Side-chain replacements in a minibinder against a Nocardia recombinase family protein

Target, a recombinase family protein from Nocardia: MTALLPLAYGYLRDDLIGDRDRERGEDTLRAAARSLGYELAAVFHEPPPQDGLLPPAFADLIQECRRAAAHVVITLPGHLSNMSMSRMVLQEVLHVRAEAVVHEVAH

Starting binder: MSAEERRTFRLYKFALSVLAREYPDLVGPRALRVAKTDSIPVKRRGLLRAFKIIAKAKGLDEDQVAARILMEGLEELRAAERQ

Here is the predicted structure of the unmutated complex.
């Protein structure tokens, strides 16, 4: 057994990938995490848009990053946003609240 | 300081200004003082303290307070960038 890798968490909007592609989405994030030297501990799936400023799965992601002292979030392009908040806002909420940075899987 | 760090610095400065304007009695003087510092970590800690104070005083969720204030700060940053 090799040394344990630090943990990362994933974030995916289900409205952007559809239920049939959830496993493929998670596999993409896991491969990206591994290439960065991280073990993907879990993926938070955001349900279709709801009331409120902060999406509920994103809020759960913040709390888990804080609890686990995990500082890396992996996502797909366009997933870290909603109608009321841009990527920059959500990215900075993660940075301010959990000291976590976002890596989008894209070249 | 990178371009991204400079933008973060300005975002936090604007977010602290928003706090001072919207919550002058709860966090105003501290928010203005912190906004003048030259340190992203100091600004981040000042934001975190302000979010906690506001959330407790108003019965709000800290993450929701953070999201709103940072969103308003970003709006001000974007307006400043268009000058």
């Amino acid at each position: 057994m090799t040394a344990l890798l630090p943990l990362a968490y994933g974030y995916l909007r289900d409205d952007l990938i559809g239920d049939r592609d959830r496993e493929r989405g998670e596999d993409t994030l896991r491969a990206a995490a591994r290439s960065l030297g991280y073990e993907l501990a879990a993926v938070f799936h955001e349900p279709p848009p709801q009331d409120g400023l902060l999406p509920p799965a994103f809020a759960d992601l913040i709390q888990e990053c804080r609890r686990a002292a995990a500082h890396v979030v992996i996502t797909l392009p366009g997933h870290l946003s909603n109608m009321s908040m841009s990527r920059m806002v959500l990215q900075e909420v993660l940075h301010v609240r959990a000291e976590a940075v976002v890596h989008e899987v894209a070249h | 300081m990178s371009a991204e760090e400079r933008r973060t610095f300005r975002l936090y400065k604007f977010a602290l200004s928003v706090l001072a304007r919207e919550y002058p009695d709860l966090v105003g003087p501290r928010a203005l003082r912190v906004a003048k510092t030259d340190s992203i970590p100091v600004k981040r800690r000042g934001l975190l303290r302000a979010f906690k104070i506001i959330a407790k005083a108003k019965g709000l969720d800290e993450d929701q307070v953070a999201a709103r204030i940072l969103m308003e700060g970003l709006e001000e940053l974007r307006a400043a960038e268009r000058q």

All structures and effects are computed rather than measured, each effect reflecting how a structure prediction model scores the interface.

1. The mutant T8Y/L74K scores below the starting design, which serves as the first reference. In binder helix 1, Y8 gains a hydrogen bond to target Q91 and packs against E92. In helix 4, K74 keeps the leucine's contacts with target M88 and V89 and hydrogen-bonds to S86. A charge beside these nonpolar residues may cost more than the new bonds return, although neither replacement is tested alone.

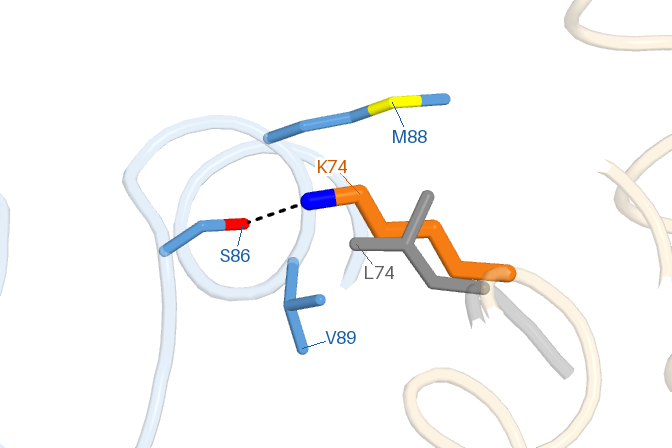
L74K beside target S86, M88 and V89, with the old side chain gray, the new one orange and target residues blue. Here and below, any dashes link polar atoms that lie close in one sampled model; the text goes by what most predictions agree on, which may be fewer bonds.

2. R7Y with A67Q is predicted to diminish binding greatly. In the reference, R7 lies against target M88 and A67 against target M85. The mutant cannot be placed reliably, so its contacts are unknown; glutamine may be too large and polar for the alanine's space.

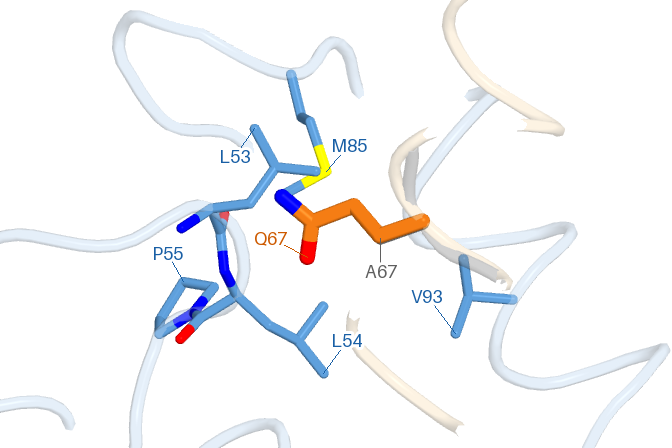
A67Q overlaid on the reference pose, near target L53, L54 and M85.

3. Predicted binding is far weaker for E4N/D63I, which has no dependable bound arrangement. Binder E4 only grazes target Q91, whereas D63 touches target I62, hydrogen-bonds to Q63 and forms a salt bridge with R97. Isoleucine can make neither polar interaction, so it is the likelier cause.

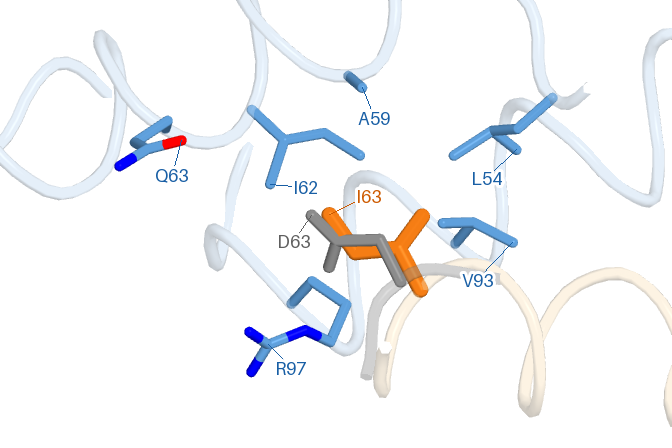
D63I among target I62, Q63 and R97.

4. L70P alone is expected to reduce affinity sharply. L70 rests against target E92 and V93, and the mutant's placement is uncertain. Proline probably both removes this packing and distorts binder helix 4, since it lacks the backbone NH used in helical hydrogen bonds.

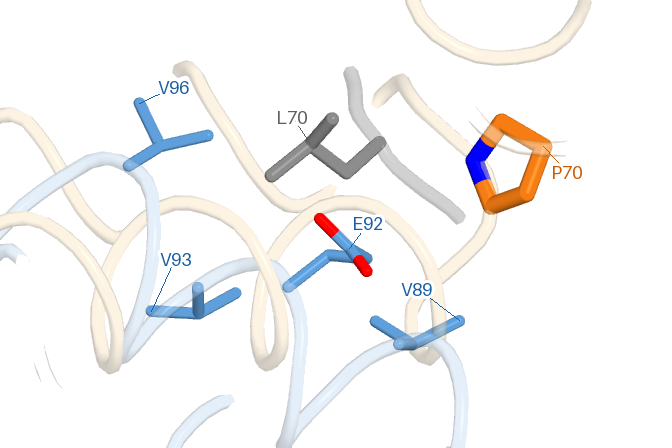
L70P overlaid on the reference pose, facing target E92 and V93.

5. R44H/L77V scores far below the reference. From binder helix 3, R44 reaches the backbone of target V96 and pairs with E99, while L77 only brushes target M88. The shorter, mostly neutral histidine may lose those bonds, but there is no trustworthy complex to confirm it.

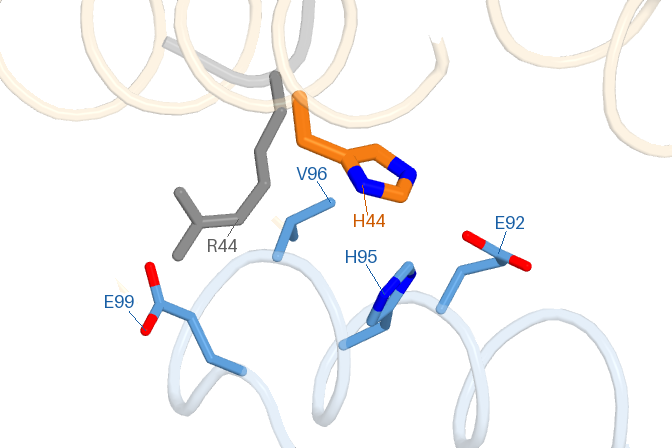
R44H near target H95, V96 and E99.

6. R44N with D63E is expected to hurt badly, and docking is again unresolved. Asparagine cannot keep the salt bridge to target E99. Glutamate preserves the charge facing target R97, though its extra length may misalign the bonds there. Either replacement could be responsible.

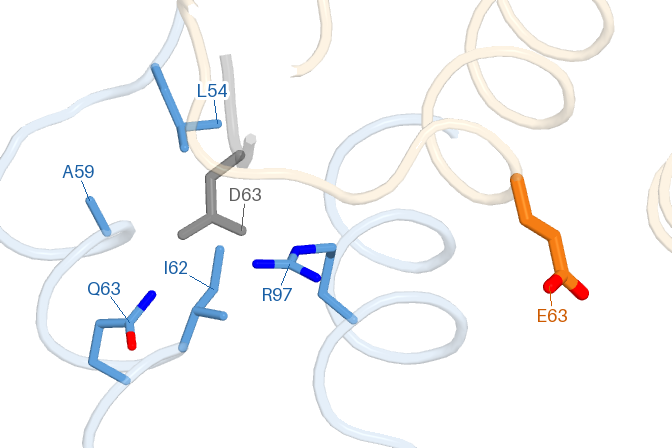
D63E overlaid on the reference pose, with target I62, Q63 and R97.

7. For D63M/M71W, predicted binding is much weaker, with no reliable complex. Methionine removes the carboxylate that engages target Q63 and R97, and tryptophan may crowd the site where M71 meets target L53 and V89.

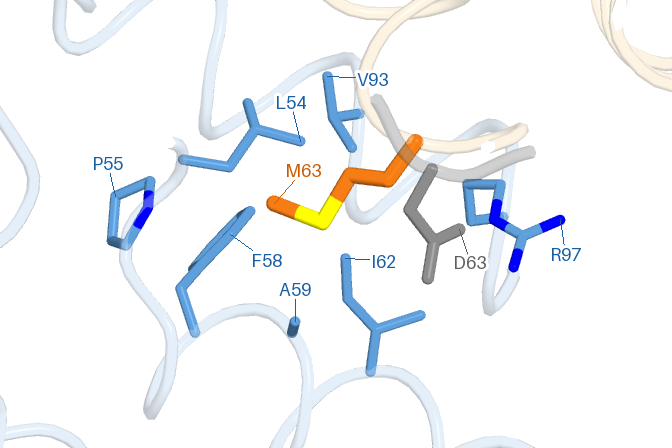
D63M surrounded by target L54, I62, V93 and R97.

8. The triple mutant L11K/R44V/L70F scores far below the reference. It alters three binder helices at once: L11 contacts target M88 and E92, R44 target V96 and E99, and L70 target E92 and V93. Without a credible pose, the effects of added charge, lost reach and extra bulk cannot be separated.

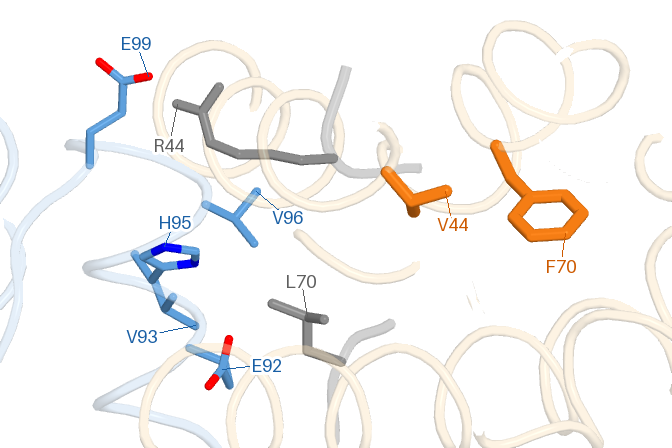
R44V and L70F overlaid on the reference pose, by target E92, V93, V96 and E99.

9. E62A is predicted to boost binding greatly and becomes the reference. In binder helix 4, E62 forms a salt bridge with target R97, which A62 scarcely reaches; elsewhere, binder R44 gains a hydrogen bond to target H95. These contacts do not readily explain so large a gain. Alanine may favor the helix or relieve repulsion with neighboring binder D63, which already pairs with that arginine.

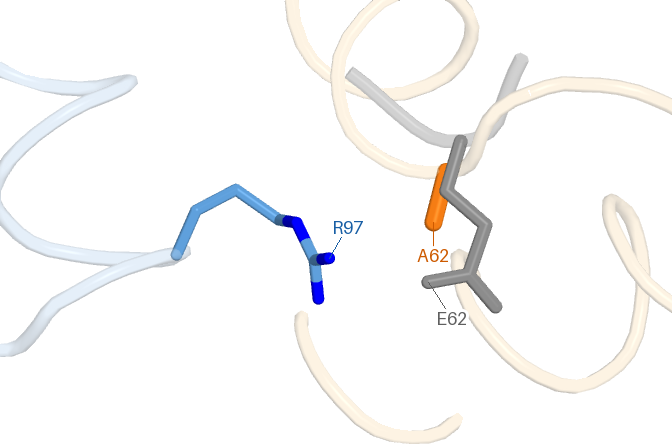
E62A next to target R97.

10. Y12M is expected to reduce affinity. Y12, in binder helix 1, hydrogen-bonds to target E92 and lies against both E92 and V96, whereas methionine only skims E92. A new salt bridge from binder R44 to target E92 apparently fails to make up for the lost ring and hydroxyl.

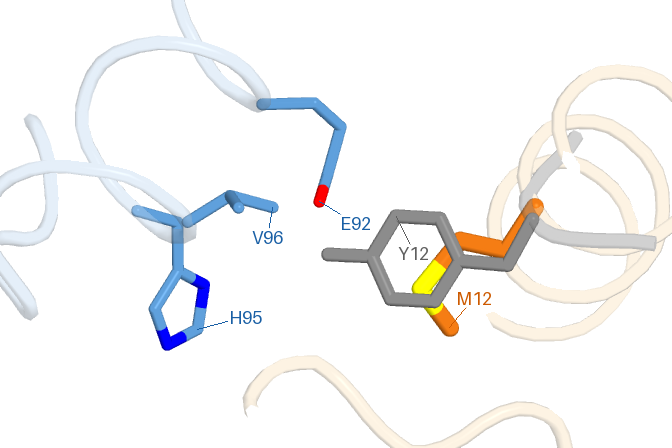
Y12M with target E92, H95 and V96.

11. L47F/R78T scores above the reference, and both replacements are kept. In binder helix 3, F47 packs against target V96, which leucine hardly reaches, while T78 gives up a marginal contact with target S86. Binder R44 also pairs with target E92 as binder L11 loses contact with it, and D63 packs against target R97. Better coverage of the valine is a plausible cause, but is not isolated.

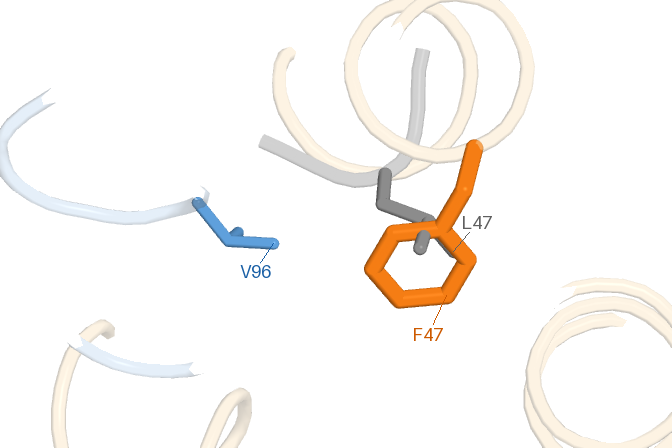
L47F beside target V96.

12. Together, L48D, A62P and L74Y are expected to enhance affinity, and all three enter the reference. D48 largely withdraws from target V96, P62 settles against target R97, and Y74 extends the leucine's contact with target V89 to S86 and M88. Binder L11 regains target E92 and F51 meets target R97, although binder K52 brings a like charge near that arginine. The broader packing may outweigh this repulsion.

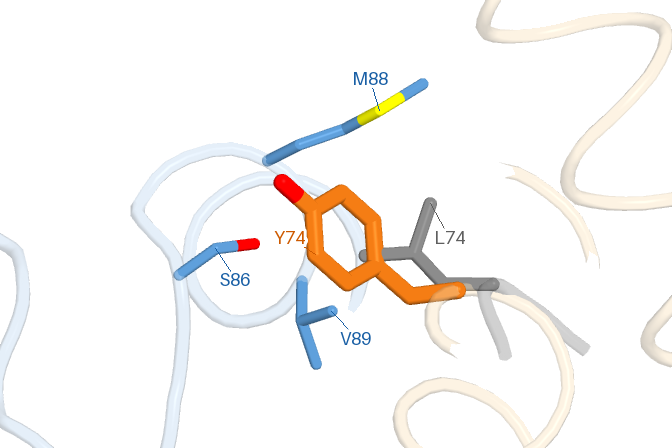
L74Y alongside target S86, M88 and V89.

13. L11I leaves predicted binding essentially unchanged and is not adopted. Isoleucine keeps the contact with target M88 but loses that with E92, suggesting that the latter matters little at this position.

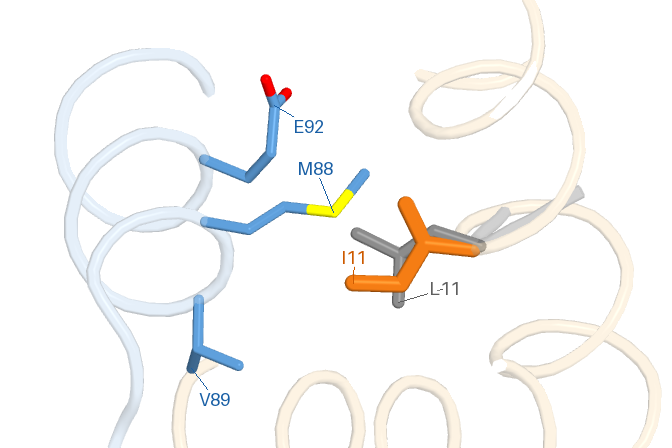
L11I near target M88, V89 and E92.

14. A66I/L70G is predicted to diminish binding severely and yields no convincing placement. Isoleucine adds bulk where A66 meets target R97. Glycine removes the side chain that covers target E92 and V93 and may loosen the helix, a reading consistent with L70P.

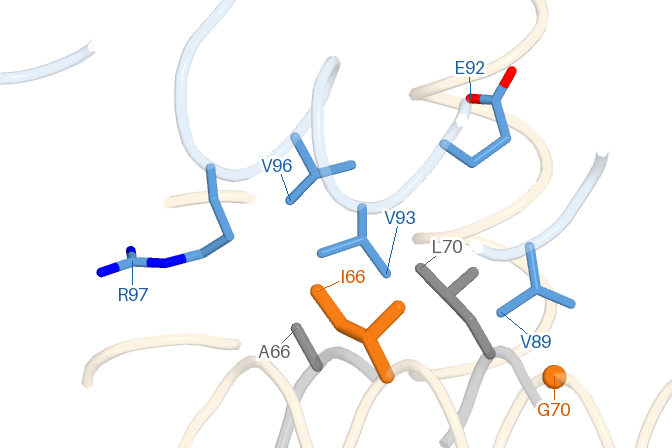
L70G and A66I overlaid on the reference pose, opposite target E92, V93 and R97.

15. R44L/F51M scores about level with the reference, which stands. L44 trades the arginine's polar bonds to target E92 and H95 for packing against H95 and V96. M51 loses the phenylalanine's contacts with target V96 and R97, while binder D48 gains a salt bridge to R97. Arginine at binder position 44 thus seems dispensable in this setting, perhaps through compensation.

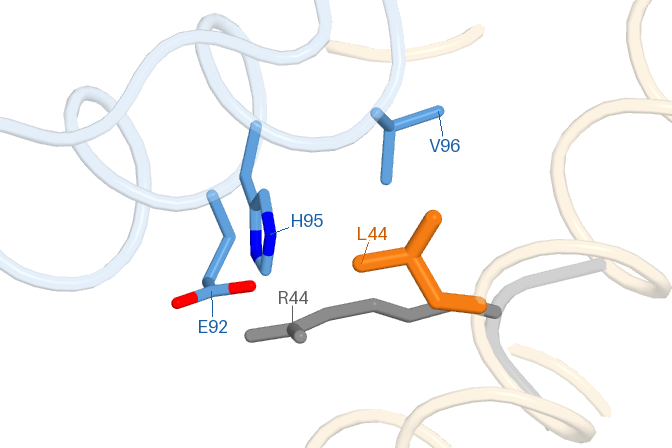
R44L facing target E92, H95 and V96.

16. F51M with Y74L makes little difference to expected affinity and is set aside. Binder position 51 again lets go of target V96 and R97 as D48 pairs with the arginine. L74 retains target V89 but not S86 or M88, and binder M71 also meets V89. The tyrosine's wider footprint therefore appears optional here.

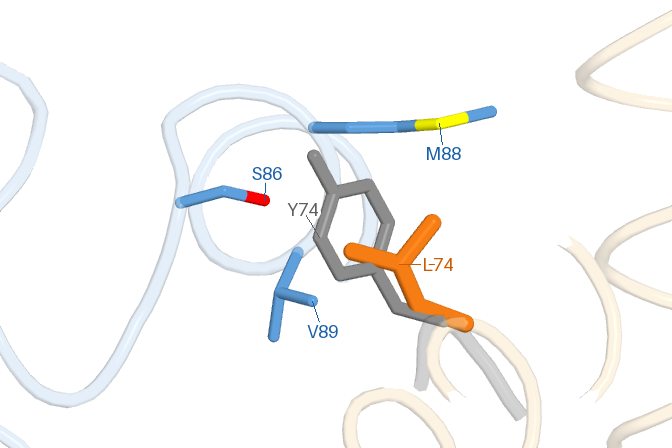
Y74L by target S86, M88 and V89.

17. Predicted binding is stronger with F47L/M71R, which becomes the reference. R71 keeps the methionine's packing against target L53 and M85 and adds a hydrogen bond to the S84 backbone, as suits a long aliphatic chain with a polar tip. L47 still contacts target V96. Binder D48 pairs with target R97, from which binder F51 and K52 disengage, and R44 exchanges its salt bridge to target E92 for contact with V96. The backbone bond may contribute, but so may these rearrangements.

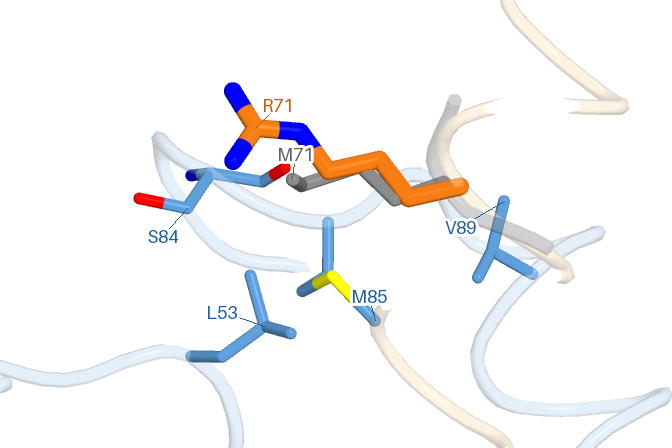
M71R with target L53, S84, M85 and V89.

18. K52T/A66L/L70H is expected to hurt greatly, and its binding geometry is unresolved. K52 has little contact with target R97, so the likelier causes are leucine crowding that arginine in place of A66, and polar histidine replacing L70 against target E92 and V93.

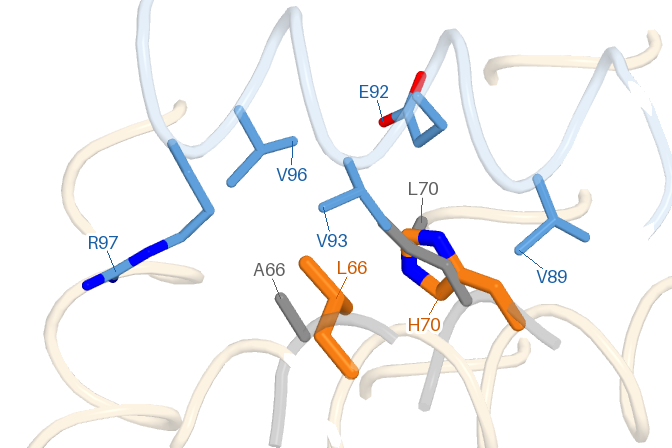
L70H and A66L near target E92, V93 and R97.

The best design overall is mutant 17, which scores far above the start and has a confidently predicted interface. It carries L48D, E62P, M71R, L74Y and R78T.

Final binder: MSAEERRTFRLYKFALSVLAREYPDLVGPRALRVAKTDSIPVKRRGLDRAFKIIAKAKGLDPDQVAARILREGYEELTAAERQ

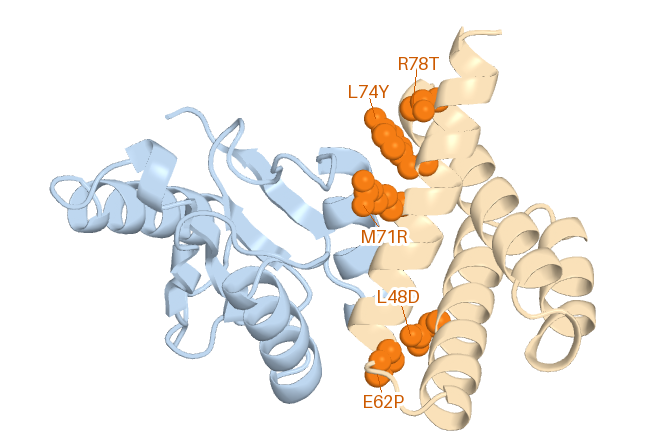
The final complex, with the target pale blue, the binder pale orange and side chains that differ from the start as orange spheres.

The predictions favor a binder that covers the target helix from M88 to R97 with nonpolar packing and a few well-placed polar groups. Single replacements support tyrosine at binder position 12, bonded to target E92, and leucine at 70, against target E92 and V93. Aspartate at 63, engaging target Q63 and R97, and alanines at 66 and 67 also appear preferred, though only combined replacements test them. Binder position 62 does far better with alanine than glutamate, and accommodates proline.

Arginine at binder position 71, reaching the target loop at S84, and aspartate at 48, pairing with target R97, belong to favorable combinations. There is latitude for leucine or isoleucine at binder position 11, leucine or phenylalanine at 47, tyrosine or leucine at 74 and, in a later background, arginine or leucine at 44. The predictions disfavor proline at 70 and, less directly, any other tested replacement there or at 63, added bulk at 66 or 67, and lysine at 74. An extra hydrogen bond or salt bridge does not by itself ensure stronger predicted binding.